# Side-chain replacements in a minibinder against a DUF1330 protein

A tryptophan on a β-strand, close to a helix bearing both aliphatic and charged side chains, marked the binding site on this DUF1330 domain-containing protein from the Terrabacteria group. All structures were computer models of target and binder together, and all outcomes were predictions drawn from them rather than measurements.

Target sequence: MALAIVTWDLPPQEKMEAYNEQARTEWIPAVVRQPGVKEFRGLRNAFHASPHVMSITEYDSLASALKFIETEDFARVMEGLRAAGCTNITVQLWDVSPVIPEPIRPGG

Starting 63-residue binder: MERSEYARELVLSVYKSLKKNGYVVVFLQITDNDDGTRDYTFYAYKDGEPVRIRIRIRLRRRR

Folding the sequences together gives this model.
């Protein structure tokens, strides 16, 4: 399991409607259809500071995540974010902790 | 597309080597630069000291 974490700042308010539409119809589908994707979720900064947005994509492996960032779909999404007016775009890949190889869920 | 496959295999090889040599890798950052190169930067530490290991790859073509 590996996570791809992408962060960025939102475009100006006047561009938000187009941004939301493009994210819903183009960008999110491009990510979630990739081989090896197990989960996708979006977050907003609770303090309304930079970064404004965090997306988290869980892959079955680090190799799968690396494969996606080499695709035309990834390039199109990244350029799409920039062209829509997003800034401070960062991409990070995170591997599994050797101490915690599986999620821990309190309970029982 | 050959270059992309080589980059992925190289990055994975470096990751394994870092782990074998006692580095704790925290995350990998990917940066596409204006000059048509891509940086793969490992953020790690060894013996409590932070280190960064950067691999720069020229992408197939430049705009």
């Amino acid at each position: 399991m590996a996570l791809a974490i992408v962060t960025w700042d939102l475009p100006p308010q006047e561009k938000m409607e187009a941004y939301n539409e493009q994210a819903r119809t183009e960008w999110i589908p491009a990510v979630v259809r990739q081989p090896g994707v197990k989960e996708f979720r979006g977050l907003r900064n609770a303090f309304h500071a930079s970064p404004h947005v965090m997306s988290i994509t869980e892959y079955d492996s680090l190799a799968s995540a690396l494969k996606f960032i080499e695709t035309e779909d990834f390039a199109r999404v990244m350029e799409g974010l920039r062209a829509a007016g997003c800034t401070n775009i960062t991409v990070q890949l995170w591997d599994v902790s050797p101490v915690i190889p599986e999620p821990i869920r309190p309970g029982g | 597309m050959e270059r992309s496959e080589y980059a992925r295999e190289l990055v994975l090889s470096v990751y394994k080597s870092l782990k074998k040599n006692g580095y704790v890798v925290v995350f990998l950052q990917i940066t596409d630069n204006d000059d048509g190169t891509r940086d793969y930067t490992f953020y790690a530490y060894k013996d409590g000291e932070p280190v960064r290991i950067r691999i720069r790859i020229r992408l197939r073509r430049r705009r």

The binder laid its first helix against target Leu62, Ala63, Leu66, Lys67 and Glu70, and paired its first strand with target Val91 to Trp94. Each mutant was compared with the parent sequence, the best design at that point. Replacements always refer to the binder.

## Ser4Gly

Ser4Gly improved predicted binding. Ser4, in the loop before the first helix, had rested against target Glu70, which glycine only grazed. The contacts did not explain the gain, although glycine may have allowed a more comfortable backbone conformation. This mutant became the parent sequence.

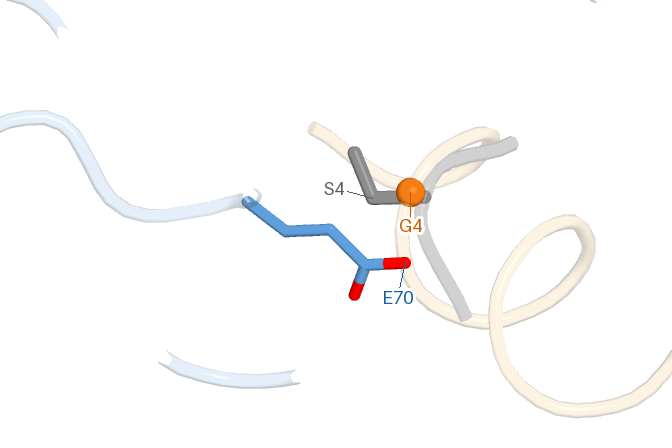
Ser4Gly beside target Glu70, with the old side chain in gray, the new one in orange and target residues in blue. Only one of the repeated predictions is pictured each time, with dashes for its possible hydrogen bonds; a bond that most other predictions lack is treated as absent in the text.

## Leu28Tyr

The predicted effect of Leu28Tyr on binding was a large reduction. Leu28, in the first strand, had met target Leu93 through both backbone hydrogen bonding and side-chain packing. The mutant could not be placed reliably on the target, suggesting that a bulky, polar-tipped ring fitted this aliphatic site poorly.

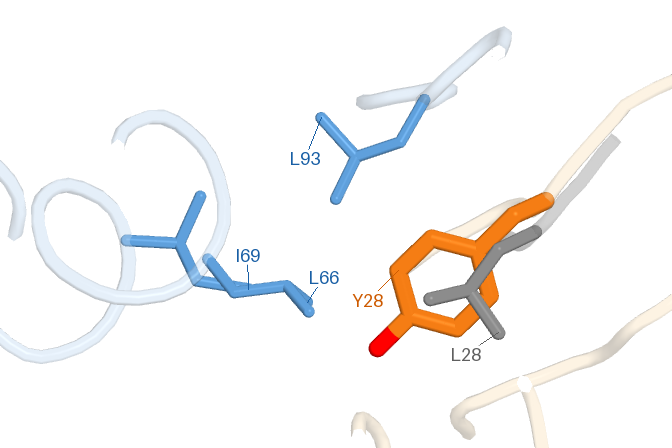
Leu28Tyr with target Leu66, Ile69 and Leu93.

## Leu28Val

For the Leu28Val mutant, computed binding strength shrank sharply. Valine preserved the backbone hydrogen bond to target Leu93 but lost the packing against it. With both a larger and a smaller residue disfavored, the position appeared to need leucine's size and reach.

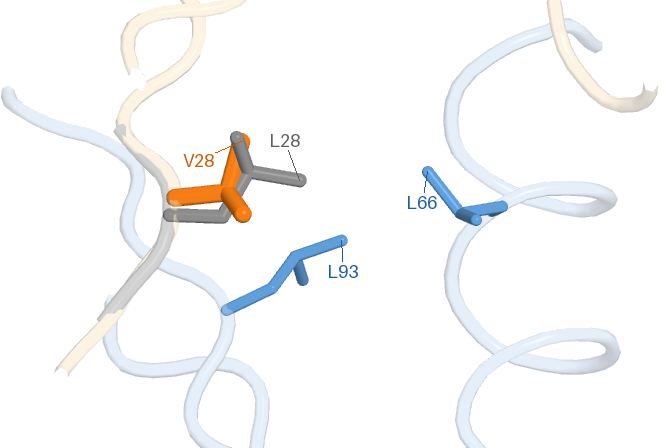
Leu28Val with target Leu66 and Leu93.

## Arg8Glu, Val11Phe and Tyr40Gln

Together, Arg8Glu, Val11Phe and Tyr40Gln greatly weakened predicted binding, leaving no dependable model of the complex. In the first helix, Arg8 had lain across target Leu66 and Lys67, forming a salt bridge and a backbone hydrogen bond with Glu70, while Val11 touched Leu66. Tyr40, in the second strand, had covered target Leu66 and Ile69. Charge repulsion, crowding and lost hydrophobic cover were all possible causes.

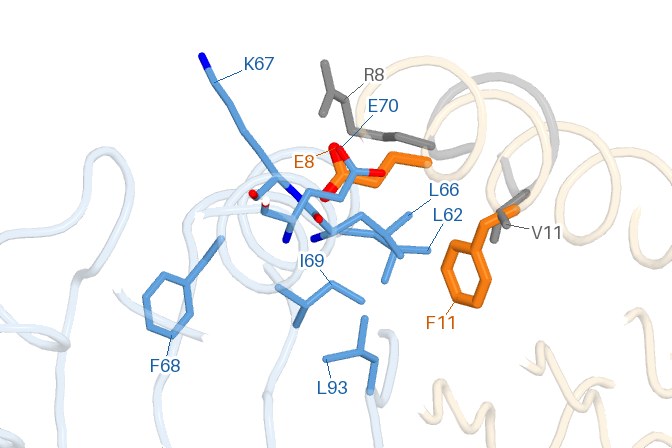
Arg8Glu and Val11Phe, laid onto the parent's pose, near target Leu66, Lys67 and Glu70.

## Glu5Asn, Arg8Asp and Tyr40Asp

The modeled effect of Glu5Asn, Arg8Asp and Tyr40Asp was a steep reduction in binding, with the binder's position uncertain. Glu5, in the first helix, had only skimmed target Glu70. The other replacements exchanged Arg8's salt bridge and Tyr40's ring for short carboxylates, which plausibly suited neither acidic Glu70 nor nonpolar Leu66 and Ile69.

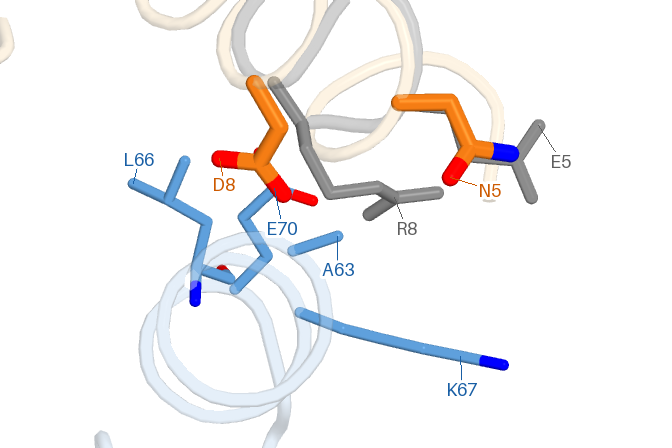
Arg8Asp and Glu5Asn, laid onto the parent's pose, near target Leu66, Lys67 and Glu70.

## Ala7Ser

With Ala7Ser, predicted binding strength fell. Both side chains made only marginal contact with target Glu70, so the interface offered no explanation. Serine's lower helix propensity may have unsettled the first helix.

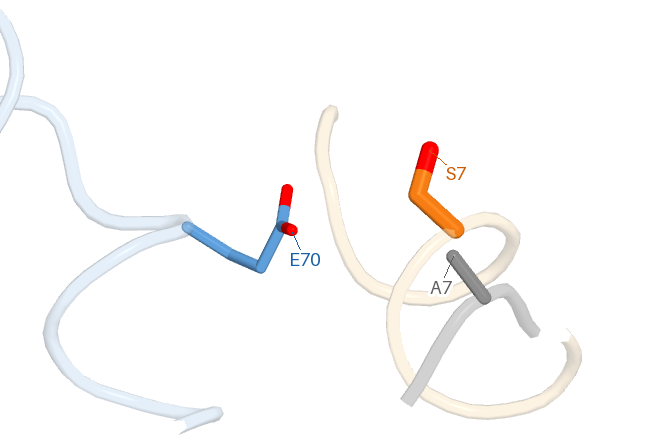
Ala7Ser beside target Glu70.

## Tyr15Lys and Pro50Asn

Tyr15Lys with Pro50Asn weakened computed binding. Tyr15, in the first helix, had leaned on target Leu62 and Asp95 and hydrogen-bonded to the latter. Lysine retained the Leu62 contact and formed a salt bridge to Asp95, perhaps a poor trade for the ring's packing. Position 50, in the third strand, had no lasting target contact either way, but could have affected the fold.

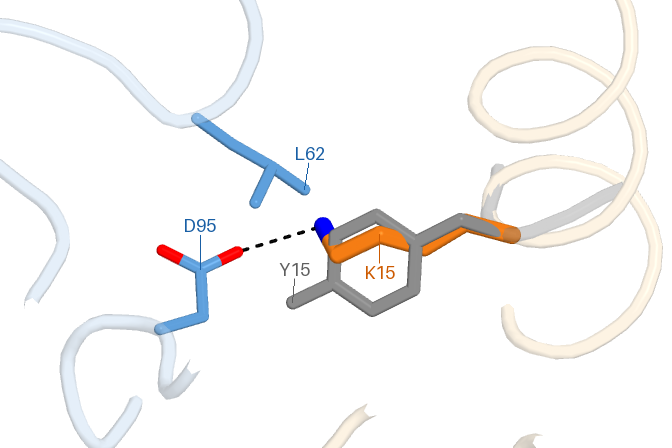
Tyr15Lys with target Leu62 and Asp95.

## Arg8Tyr, Val11Trp and Tyr40Lys

The expected effect of Arg8Tyr, Val11Trp and Tyr40Lys on binding was a large reduction, and no trustworthy pose emerged. All three original residues had touched target Leu66. Two added rings may have crowded it, while the Arg8 salt bridge and Tyr40 ring were also lost; the contributions could not be separated.

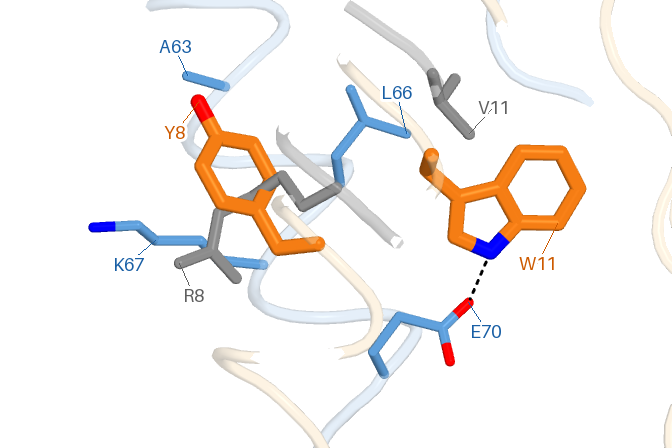
Arg8Tyr and Val11Trp with target Ala63, Leu66, Lys67 and Glu70.

## Phe27Leu, Leu28Tyr and Ile30Leu

For the mutant combining Phe27Leu, Leu28Tyr and Ile30Leu, predicted binding strength dropped steeply and the pose was unresolved. In this strand, Phe27 had rested on target Gln92 and Trp94. Ile30 had contacted Ile69, Val91 and Leu93, with backbone hydrogen bonding to Val91. Because Leu28Tyr alone had been similarly damaging, the other replacements could not be judged.

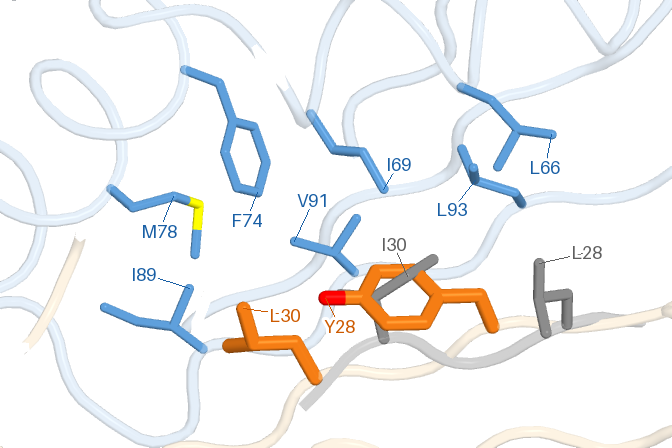
Leu28Tyr and Ile30Leu among target residues including Ile69, Val91 and Leu93.

## Ile30Trp

Ile30Trp greatly weakened modeled binding, and the binder no longer docked convincingly. The indole was probably too large for the space among target Ile69, Val91 and Leu93, where a compact β-branched side chain had suited both packing and strand pairing.

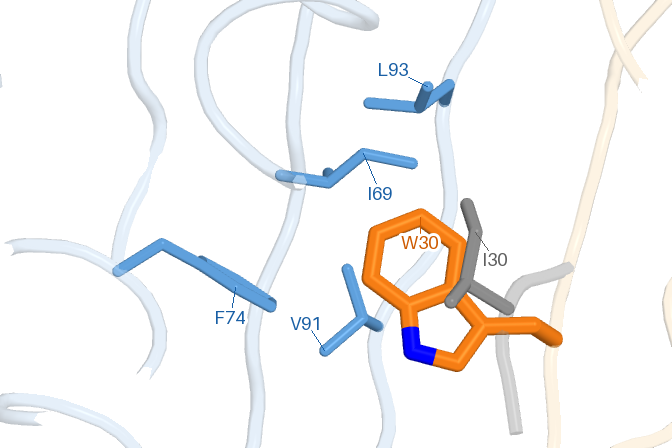
Ile30Trp with target Ile69, Phe74, Val91 and Leu93.

## Arg38Trp

The predicted effect of Arg38Trp was a severe reduction in binding, with no reliable placement. From the second strand, Arg38 had hydrogen-bonded to the backbone of target Ile69 near the end of its helix. Tryptophan presumably lacked the flexible reach and positive charge suited to that carbonyl.

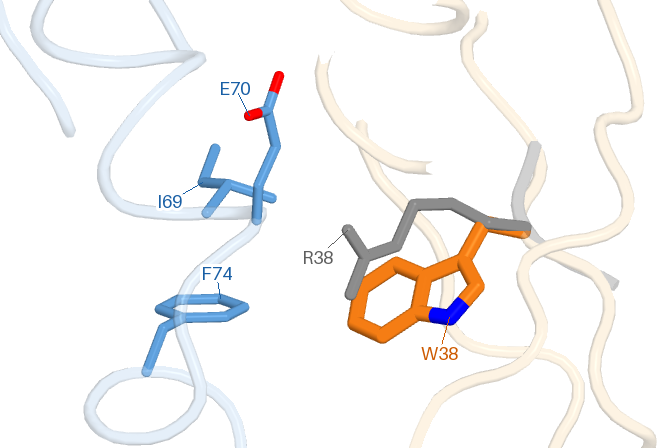
Arg38Trp with target Ile69, Glu70 and Phe74.

## Val11Ile, Val26Leu and Arg62Phe

With Val11Ile, Val26Leu and Arg62Phe, computed binding strength grew. Ile11 maintained the contact with target Leu66, possibly filling the space better with its extra carbon. In the first strand, Leu26 only brushed target Trp94, against which valine had packed. Position 62, in the binder's tail, made no persistent contact before or after. No single replacement could be credited, and all three entered the parent sequence.

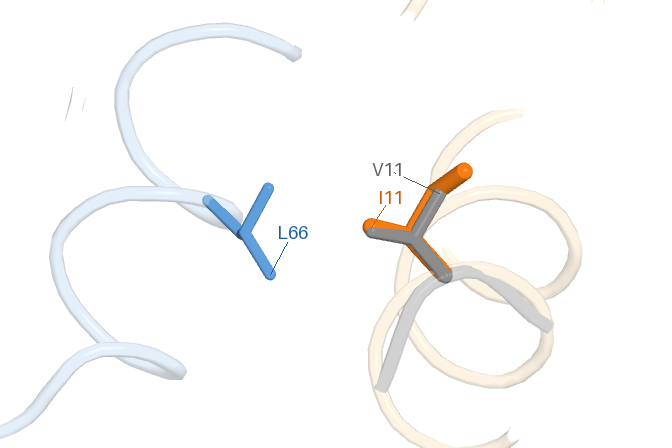
Val11Ile beside target Leu66.

## Val51Gln

Val51Gln had essentially no effect on predicted binding. Neither residue at this third-strand position engaged the target consistently, and the replacement was not retained.

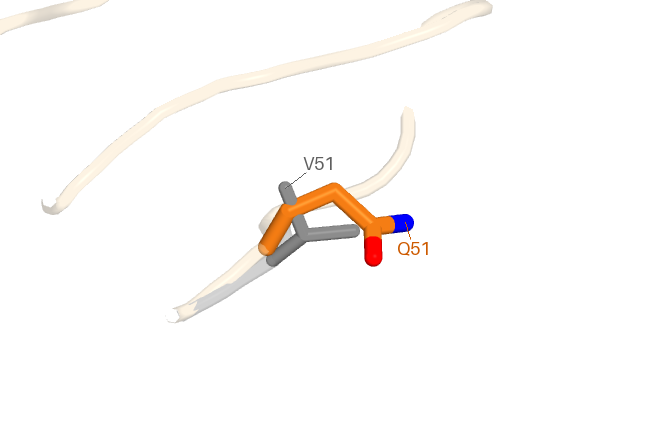
Val51Gln, with no target residue near enough to be drawn.

## Glu49Arg and Ile53Val

The modeled effect of Glu49Arg and Ile53Val on binding was about neutral. Both third-strand positions stayed clear of the interface, which probably explained why even a charge reversal was tolerated. The parent sequence was unchanged.

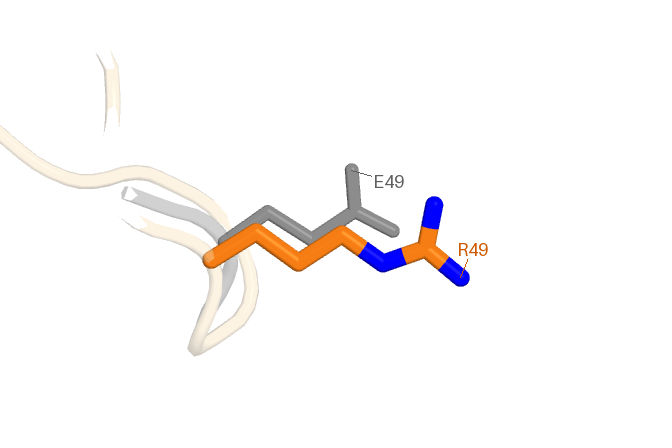
Glu49Arg, with no target residue near enough to be drawn.

## Arg8Ile and Arg63Lys

For the mutant with Arg8Ile and Arg63Lys, predicted binding strength rose. Ile8 gave up arginine's polar bonds to target Glu70 and instead nestled against Leu66, Lys67 and Glu70. Lys63, at the binder's end, lightly touched target Glu72, where arginine had held no regular contact.

Binder Arg38 now formed a salt bridge to Glu70, and binder Phe62 settled onto target Thr71 and Glu72. Removing Arg8 may have freed Glu70 for another partner while preserving nonpolar cover, though neither replacement was tested alone. Both were carried forward.

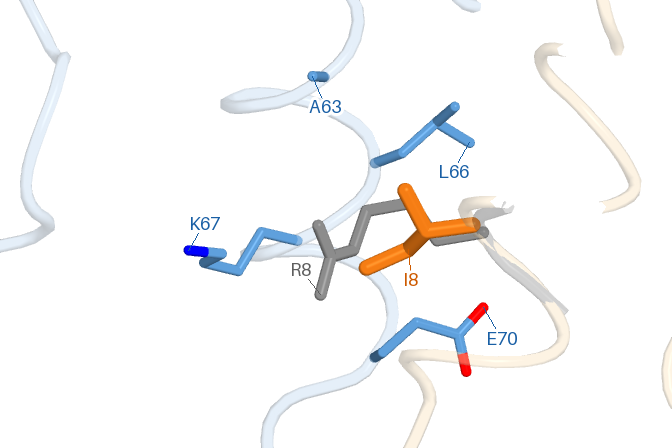
Arg8Ile with target Ala63, Leu66, Lys67 and Glu70.

## Ile8Arg, Thr41Val and Lys63His

Ile8Arg, Thr41Val and Lys63His together weakened predicted binding. Arg8 recovered its bonds to target Glu70, but binder Arg38 and Tyr40 lost their salt bridge and hydrogen bond to it, with Tyr40 moving against Ile69. Binder Phe62 left target Thr71, and His63 lacked lysine's faint Glu72 contact. Position 41, in the second strand, remained off the interface. The pattern suggested competition for Glu70, without isolating position 8 as the cause.

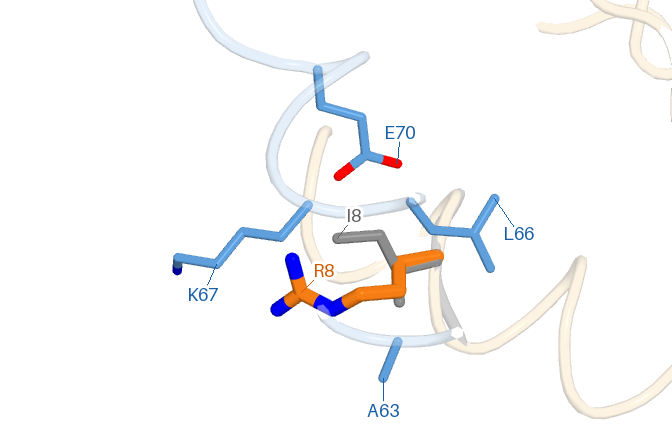
Ile8Arg with target Ala63, Leu66, Lys67 and Glu70.

## The resulting design and the target's preferences

The best design carried Ser4Gly, Arg8Ile, Val11Ile, Val26Leu, Arg62Phe and Arg63Lys. It was predicted to bind far better than the starting binder, with a confidently modeled interface.

Final sequence: MERGEYAIELILSVYKSLKKNGYVVLFLQITDNDDGTRDYTFYAYKDGEPVRIRIRIRLRRFK

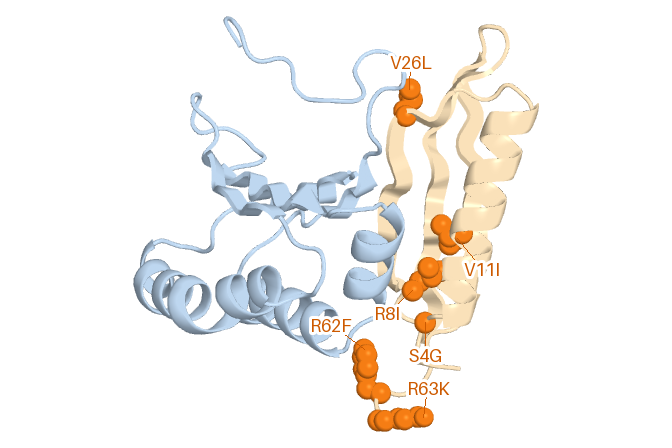
The final complex, with the target in pale blue, the binder in pale orange and side chains differing from the start as orange spheres.

Along the target strand, the predictions favored backbone pairing supported by closely fitted aliphatic side chains: binder Leu28 against Leu93, and binder Ile30 against Ile69 and Val91. Binder Phe27 and Gln29 completed this edge at Gln92 and Trp94, although neither was varied alone.

Over the target helix, the preferred design placed Ile8, Ile11 and Leu12 around Leu66, with Tyr15 bridging target Leu62 and Asp95. Binder Arg38 engaged the Ile69 backbone and shared Glu70 with Tyr40, while Phe62 covered target Thr71, Glu72 and Ala75. The third-strand positions 49, 51 and 53 tolerated the replacements tried.

The predictions disfavored large rings at binder positions 28, 30 and 38, valine at 28 and serine at 7. They also disfavored combinations that put acids or bulky rings at positions 8 and 11 while removing Tyr40, and they suggested that a new salt bridge need not repay the packing or polar contacts it displaces.